A minibinder against a bacterial YCII-related domain

The only tryptophan in the target, a bacterial YCII-related domain-containing protein, sits in a loop between a helical stretch and a strand. These elements form the site, which mixes acidic side chains with hydrophobic ones. The binder is an 89-residue helical protein. All structures and outcomes here come from computational prediction, and none has been measured experimentally.

Target sequence: MHYVIYAYDHANALDRRMAARPAHIDYVGQLKAAGKFLLGGALLDPAGNMIGSMLILNLETEDELTTYLHTDPYIVQGVWDTIDIKPFRQANV

Starting binder: SEILRELEEVARRMLRERKGDPFAVRLLLRIVRHAREAEGDDDERRRPILRGLAAVIRIVISNYPEPDELRRRLERALRRVEREIEAQR

In silico complex, binder last:
């Protein structure tokens, strides 16, 4: 199942995001190598500053998604404030 | 723990009464199970799970705008989880 994750950082979280980013990139790289990551990156404000994230994951079970939610460095180090997650179907185009 | 039992009771009632987003409520039940499995672990191992639990409670609340008893119980449980996170090292 694909899951879209749309998250916004806490106010003034940029220092925390930059500190957590190497671990986040490494973790997402592991997911990608396992075929569990399709696309992702930073959400930007009008000035081009990072203010959040969007990811699309490819996970086999809701239990894998649950593990993700307490493993991602941006969650466990308190970078993301709000998170929205939906099951997602990629269009065949 | 008492927080985890409360969250499980609320989540199961929400499923029975078809309240909120059932996908989000199922995630809450799953992360409660993960948190129970980690009871007895040290704070370093438990802290990521508590942060994940708080995140999932927020997801459930954001998909359940009705200002009723179940929502108030979720909000109280969230505050208790957040206090526990802050109390750990």
């Amino acid at each position: 199942m694909h899951y879209v994750i749309y998250a916004y950082d806490h106010a003034n979280a940029l220092d925390r995001r930059m500190a957590a980013r190497p671990a986040h990139i490494d973790y997402v790289g592991q997911l990608k190598a396992a075929g569990k990551f399709l696309l992702g990156g930073a959400l930007l404000d009008p000035a081009g500053n990072m203010i959040g994230s969007m990811l699309i994951l490819n996970l086999e079970t809701e239990d894998e998604l649950t593990t993700y939610l307490h493993t991602d460095p941006y969650i466990v180090q308190g970078v993301w404030d709000t998170i929205d997650i939906k099951p997602f179907r990629q269009a065949n185009v | 723990s008492e927080i985890l039992r409360e969250l499980e009771e609320v989540a199961r009632r929400m499923l029975r009464e078809r309240k909120g987003d059932p996908f989000a409520v199922r995630l809450l039940l799953r992360i409660v199970r993960h948190a129970r499995e980690a009871e007895g672990d040290d704070d370093e191992r438990r802290r990521p799970i508590l942060r994940g639990l708080a995140a999932v409670i927020r997801i459930v609340i954001s998909n359940y705008p009705e200002p009723d008893e179940l929502r108030r119980r979720l909000e109280r449980a969230l505050r208790r989880v957040e206090r526990e996170i802050e109390a750990q090292r």

At the start, the binder's second helix runs along target residues Glu62 to His70, while its third reaches target Val76 and the strand bearing Ile83 and Ile85. Each round makes substitutions in the running best, initially this starting binder.

1. R26W and R33H make predicted binding much weaker. Both arginines lie on the binder's second helix, where they form salt bridges with target Glu62 and Asp63, respectively. Tryptophan is uncharged and histidine mostly so, and the variant cannot be placed reliably on the target. Lost charge pairing is a plausible cause, though the two effects cannot be separated.

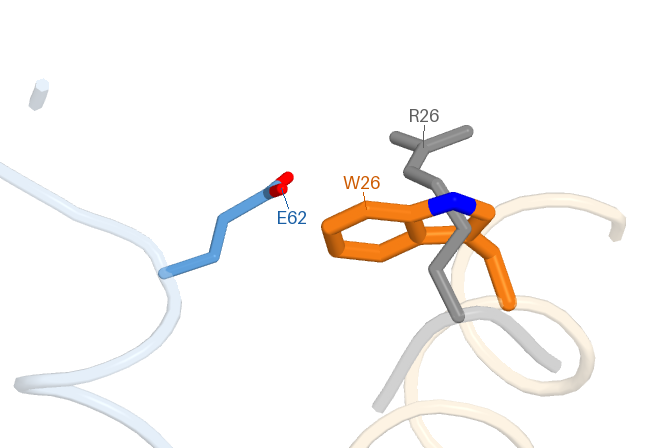
R26W beside target Glu62, with the old side chain in gray, the new one in orange and target residues in blue. Throughout, dashed lines are the polar contacts of just the one model drawn; the discussion ignores those that don't recur across predictions.

2. With R26Y and L27V, computed binding goes down. Tyr26 finds no lasting partner in place of the salt bridge to target Glu62. Binder Leu27 rests against target Leu65, whereas the shorter valine only grazes Leu65 and Leu69. Binder Arg30 also loses its bridge to target Asp63, so both polar and hydrophobic contacts suffer.

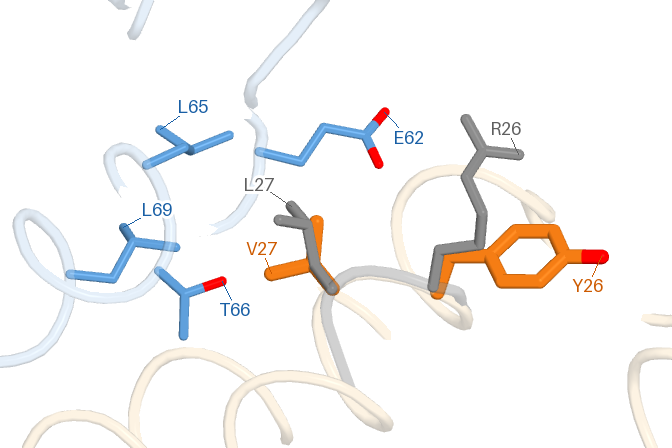
R26Y and L27V with target Glu62, Leu65, Thr66 and Leu69.

3. F23M increases predicted affinity. On the binder's second helix, Phe23 touches target Tyr3, Glu62, Leu65, Ile85 and Pro87. Methionine keeps Tyr3, Ile85 and Pro87, while the binder's polar links to target Lys86 disappear. A flexible chain may fit this hydrophobic patch better than a rigid ring, but the contacts alone do not explain the gain. F23M enters the running best.

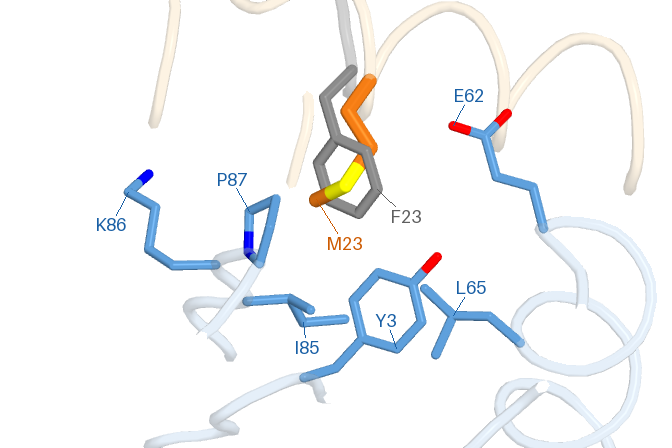
F23M with target Tyr3, Glu62, Leu65, Ile85 and Pro87.

4. H34W is predicted to be very harmful. Binder His34, further along the second helix, hydrogen-bonds to target Asp63 and His70 and lies against Thr66. With tryptophan, the model finds no dependable binding arrangement. The larger ring has only one nitrogen and probably cannot reproduce that polar fit.

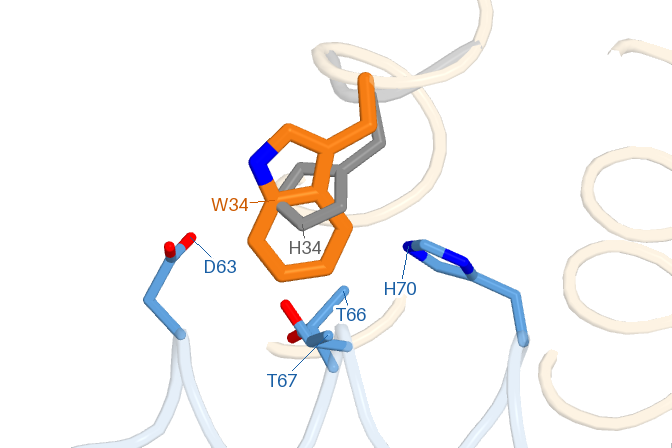
H34W, laid onto the earlier design's pose, with target Asp63, Thr66, Thr67 and His70.

5. L27N with R51F underperforms badly in silico. The first puts a polar amide where leucine meets target Leu65. The second, on the third helix, removes an arginine that leans on target Val76 and hydrogen-bonds to its backbone. No credible complex emerges, and either change could be responsible.

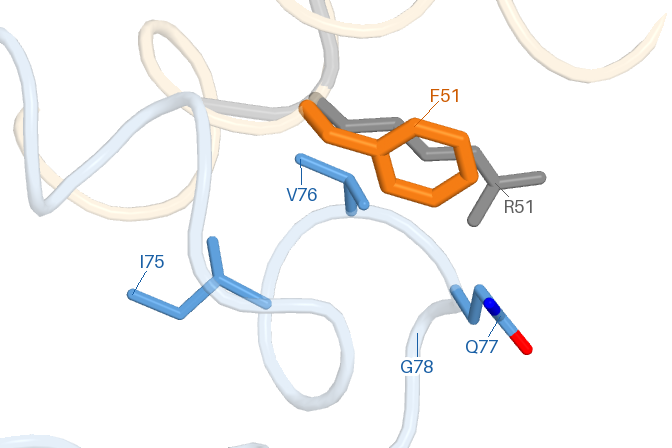
R51F, laid onto the earlier design's pose, with target Ile75, Val76, Gln77 and Gly78.

6. After R26Q and R33K, predicted affinity decreases sharply. The salt bridges to target Glu62 and Asp63 vanish, and neither new residue holds a steady contact. Lysine retains the positive charge, so arginine's reach and broad hydrogen-bonding head may also matter.

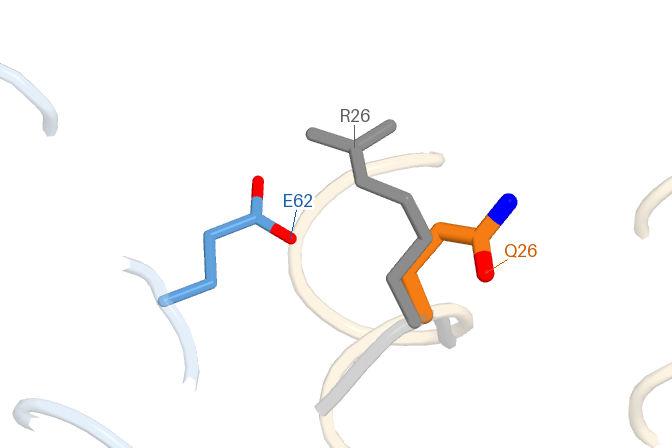
R26Q beside target Glu62.

7. P48Y sends computed binding far down. Binder Pro48, early in the third helix, sits against target Val76, and the tyrosine variant has no well-defined position on the target. A bulky ring may not fit here, or the helix may depend on proline's constrained backbone.

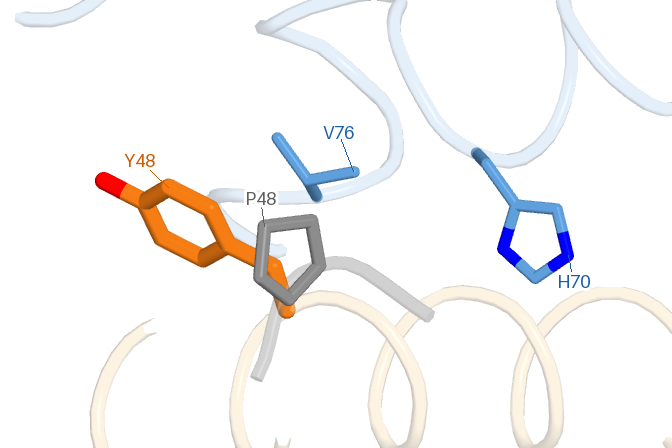
P48Y with target His70 and Val76.

8. M23I and V56L together leave predicted binding far weaker. Binder Met23 covers target Tyr3, Ile85 and Pro87, and Val56 on the third helix meets target Leu69. Both replacements remain hydrophobic, yet the docking becomes uncertain, which suggests a problem of shape at one or both positions.

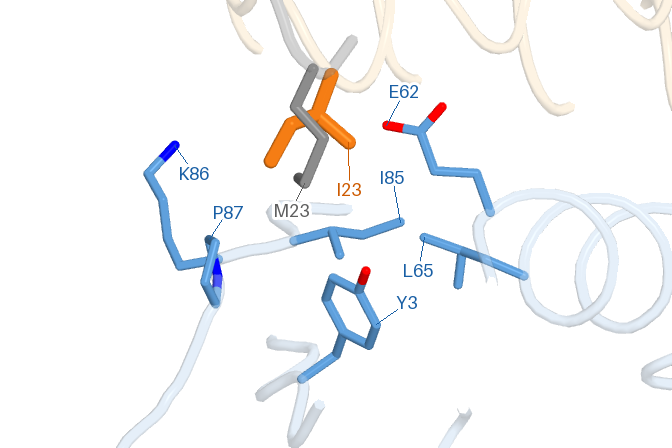
M23I with target Tyr3, Ile85, Lys86 and Pro87.

9. The pair P48F and I49S is predicted to do substantial harm. Residue 48 leaves target Val76 for His70. Ser49 still touches His70, as isoleucine did, and adds a backbone hydrogen bond to it. Although the third helix gains contacts elsewhere, binder Arg33 and His34 lose their bonds to target Asp63, perhaps because the new ring disturbs the seating of the second helix.

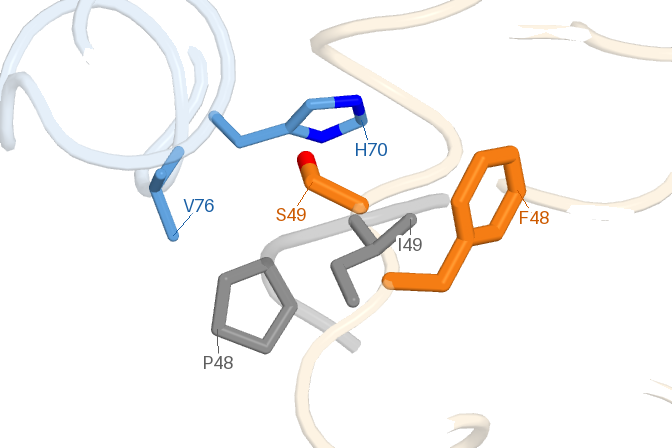
P48F and I49S with target His70 and Val76.

10. A55L leaves predicted affinity about the same. On the binder's third helix, Ala55 just brushes target Ile75 and Ile83. Leucine engages both, along with Asp81 and Thr82, but binder Val56 loses target Leu69. Gain and loss may cancel, and the substitution is not kept.

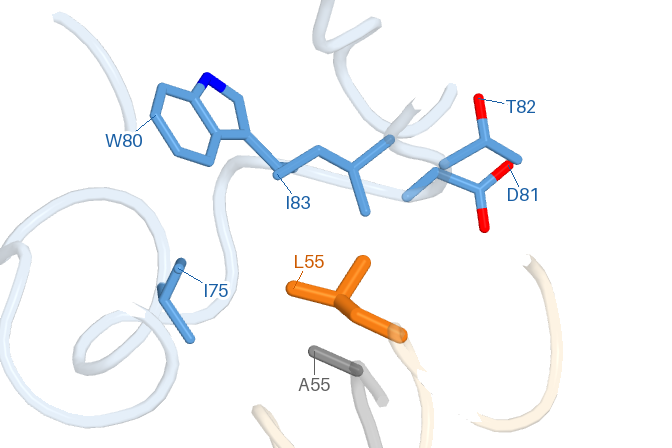
A55L with target Ile75, Trp80, Asp81, Thr82 and Ile83.

11. R30A with R51M outperforms the running best in silico. Ala30, on the second helix, gives up salt bridges to target Glu62 and Asp63 but still touches Thr66. Met51 keeps target Val76 without arginine's backbone hydrogen bond, and binder Leu27 now reaches target Leu69. Closer hydrophobic contact may outweigh the lost polar bonds, though neither change can be credited alone. Both are carried forward.

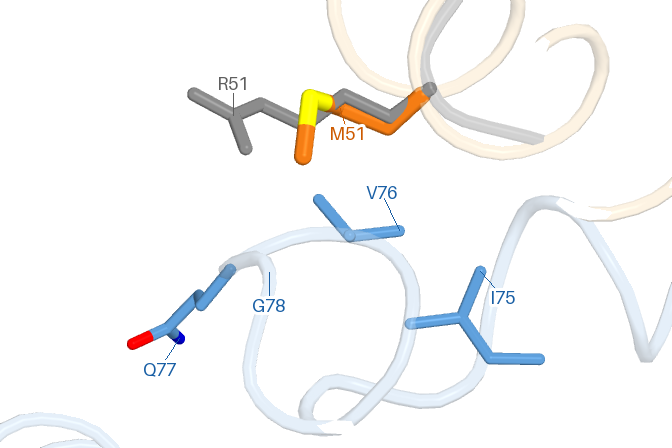
R51M with target Ile75, Val76, Gln77 and Gly78.

12. With I59M, predicted binding is much weaker. Residue 59, on the third helix, trades target Ile83 for Pro87 as the whole binder shifts. Binder Met23 loses target Ile85, Leu27 loses Leu69 and Ala30 loses Thr66. New contacts, including binder Met51 with target Trp80, apparently fail to compensate.

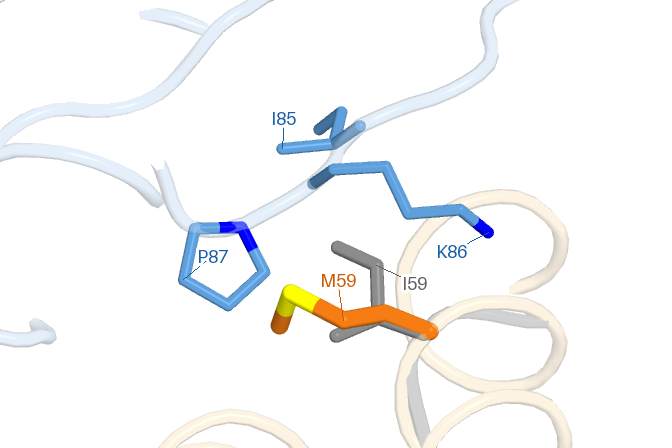
I59M, with the old binder laid onto the new pose, near target Ile85, Lys86 and Pro87.

13. A55L, now on the running best from round 11, is predicted to be harmless but no help. Leucine again turns a glancing touch on target Ile75 and Ile83 into firm contact. Filling this space seems insufficient by itself, and alanine stays.

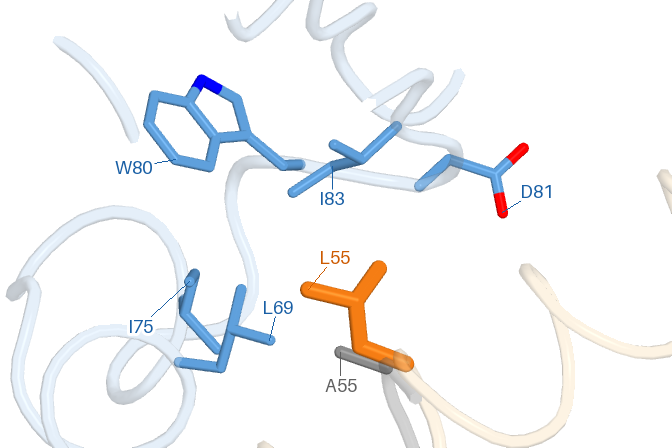
A55L with target Leu69, Ile75, Trp80, Asp81 and Ile83.

14. Computed binding goes down steeply with A30L and G52E. Binder Ala30 touches target Thr66, while Gly52 on the third helix skims target Leu69, His70 and Ile75. The variant yields no trustworthy complex. Glutamate probably forces bulk and charge into a tight, largely hydrophobic space, although Leu30 may contribute.

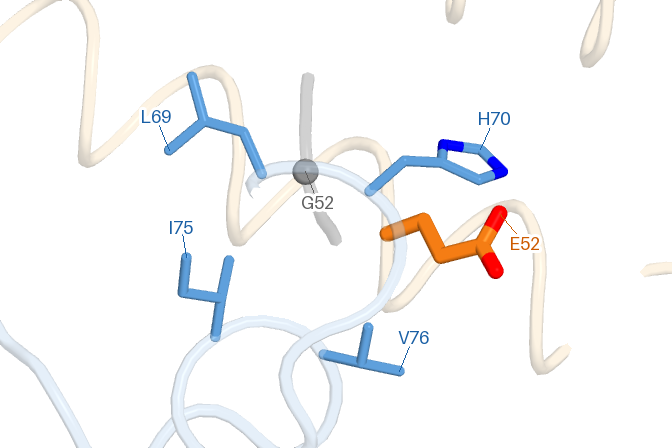
G52E with target Leu69, His70, Ile75 and Val76.

15. When A55L and I59M are combined, predicted binding is stronger. Leu55 meets target Ile75, Trp80, Thr82 and Ile83, while Met59 lies along Ile83, Asp84 and Ile85. Binder Arg58 gains target Asp81, and binder Asp21 pairs with target Lys86, despite sitting near the like-charged Asp84. On this same background, A55L alone was predicted to be neutral and I59M alone very harmful. Leucine may therefore hold the helix where methionine can follow the strand. Both join the running best.

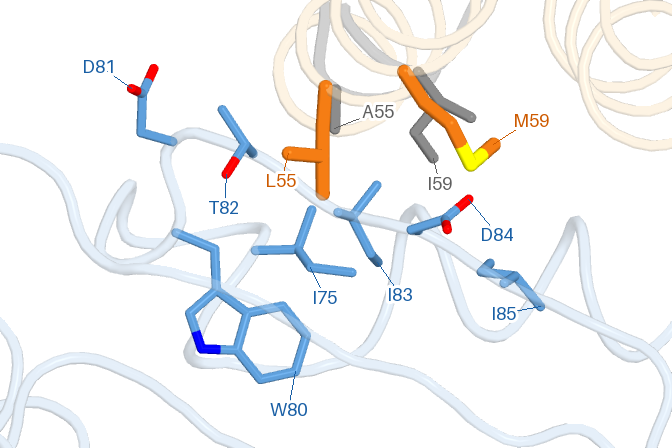
A55L and I59M with target Ile75, Trp80 and the strand from Asp81 to Ile85.

16. M51I makes little difference to computed binding. Isoleucine preserves methionine's contact with target Val76 and adds Ile75. Either hydrophobic side chain seems to suit this spot, and Met51 is retained.

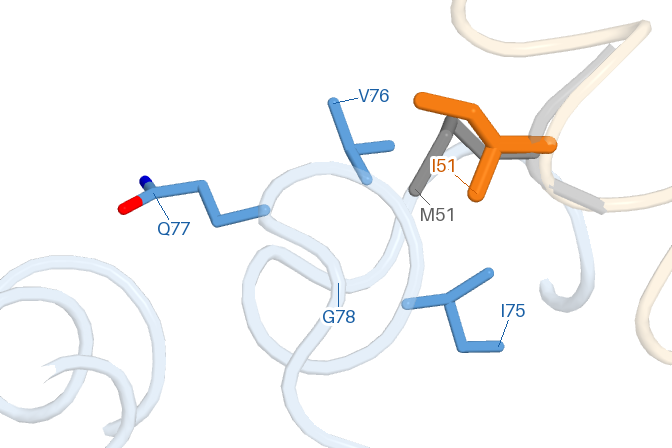
M51I with target Ile75, Val76, Gln77 and Gly78.

17. Under M23I, predicted affinity holds roughly steady. Isoleucine keeps target Tyr3 and Pro87 but lets go of Ile85 and Lys86. This tolerance points to V56L as the trouble in round 8, although the background has since changed. Met23 stays.

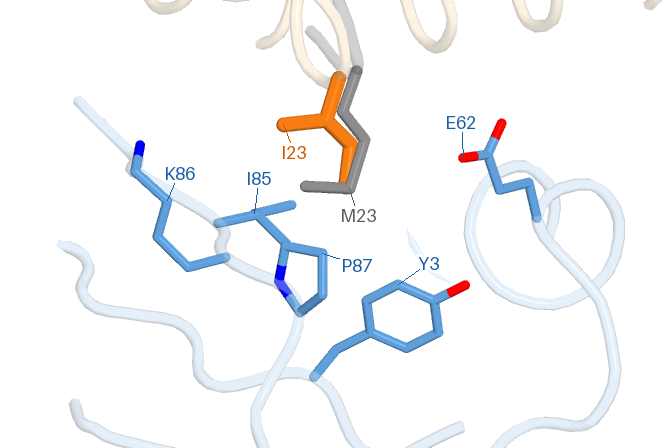
M23I with target Tyr3, Ile85, Lys86 and Pro87.

18. L27A with S62R performs about as well in silico as the running best. Ala27 loses leucine's contacts with target Leu65 and Leu69. On the third helix, binder Ser62 has no steady partner, and arginine only grazes target Tyr8, Thr82 and Asp84. Binder Arg26 also loses its bridge to target Glu62, which Ala30 now touches. The contacts do not explain why these losses cost so little, and neither substitution is kept.

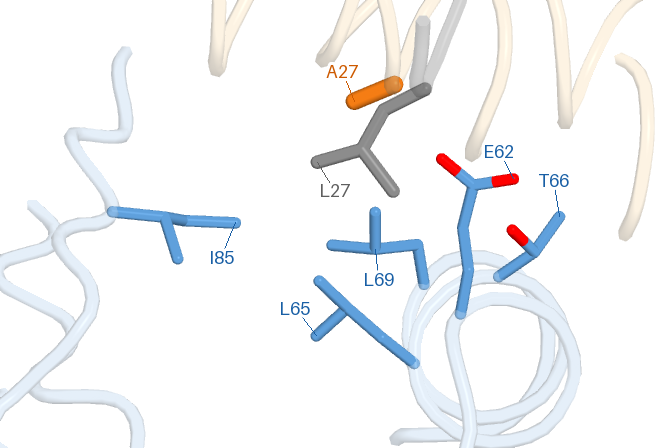
L27A with target Glu62, Leu65, Thr66 and Leu69.

The best design overall comes from round 15 and carries F23M, R30A, R51M, A55L and I59M. Its interface is modelled with confidence, and its predicted binding is far stronger than that of the starting binder.

Final binder: SEILRELEEVARRMLRERKGDPMAVRLLLAIVRHAREAEGDDDERRRPILMGLALVIRMVISNYPEPDELRRRLERALRRVEREIEAQR

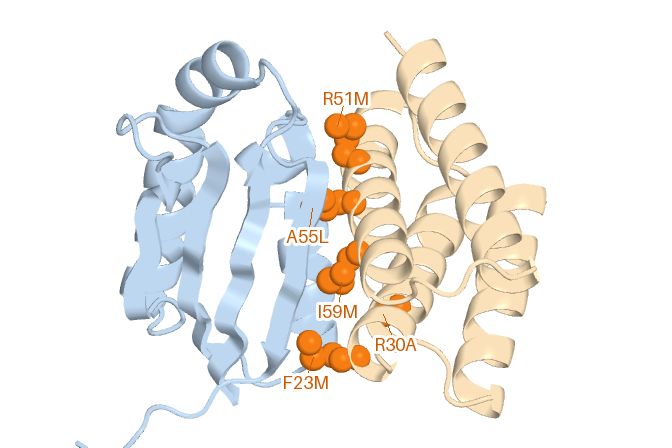
The final complex, with the target in pale blue, the binder in pale orange and side chains that differ from the start as orange spheres.

For this target, the predictions favor a hydrophobic binder face with a few well-placed polar groups. Methionine or isoleucine suits binder position 23, against target Tyr3 and Pro87, and position 51, against target Val76. Leu55 and Met59 are favored as a pair, covering target Ile75, Trp80 and the Ile83 to Ile85 strand, with binder Arg58 bridging to target Asp81.

Along the target's acidic helix, the predictions favor keeping binder His34 for Asp63 and His70, and Arg33 for Asp63, though Arg33 was only changed together with Arg26. Binder Arg26 and Leu27 complement target Glu62 and Leu65, but their contacts appear dispensable in at least one late variant. Alanine suffices at binder position 30.

The predictions argue against tryptophan at binder position 34, aromatic rings in place of Pro48, replacing Arg26 and Arg33 together, and Met59 without Leu55. On less direct evidence, they also favor leaving binder Gly52 and Val56 small.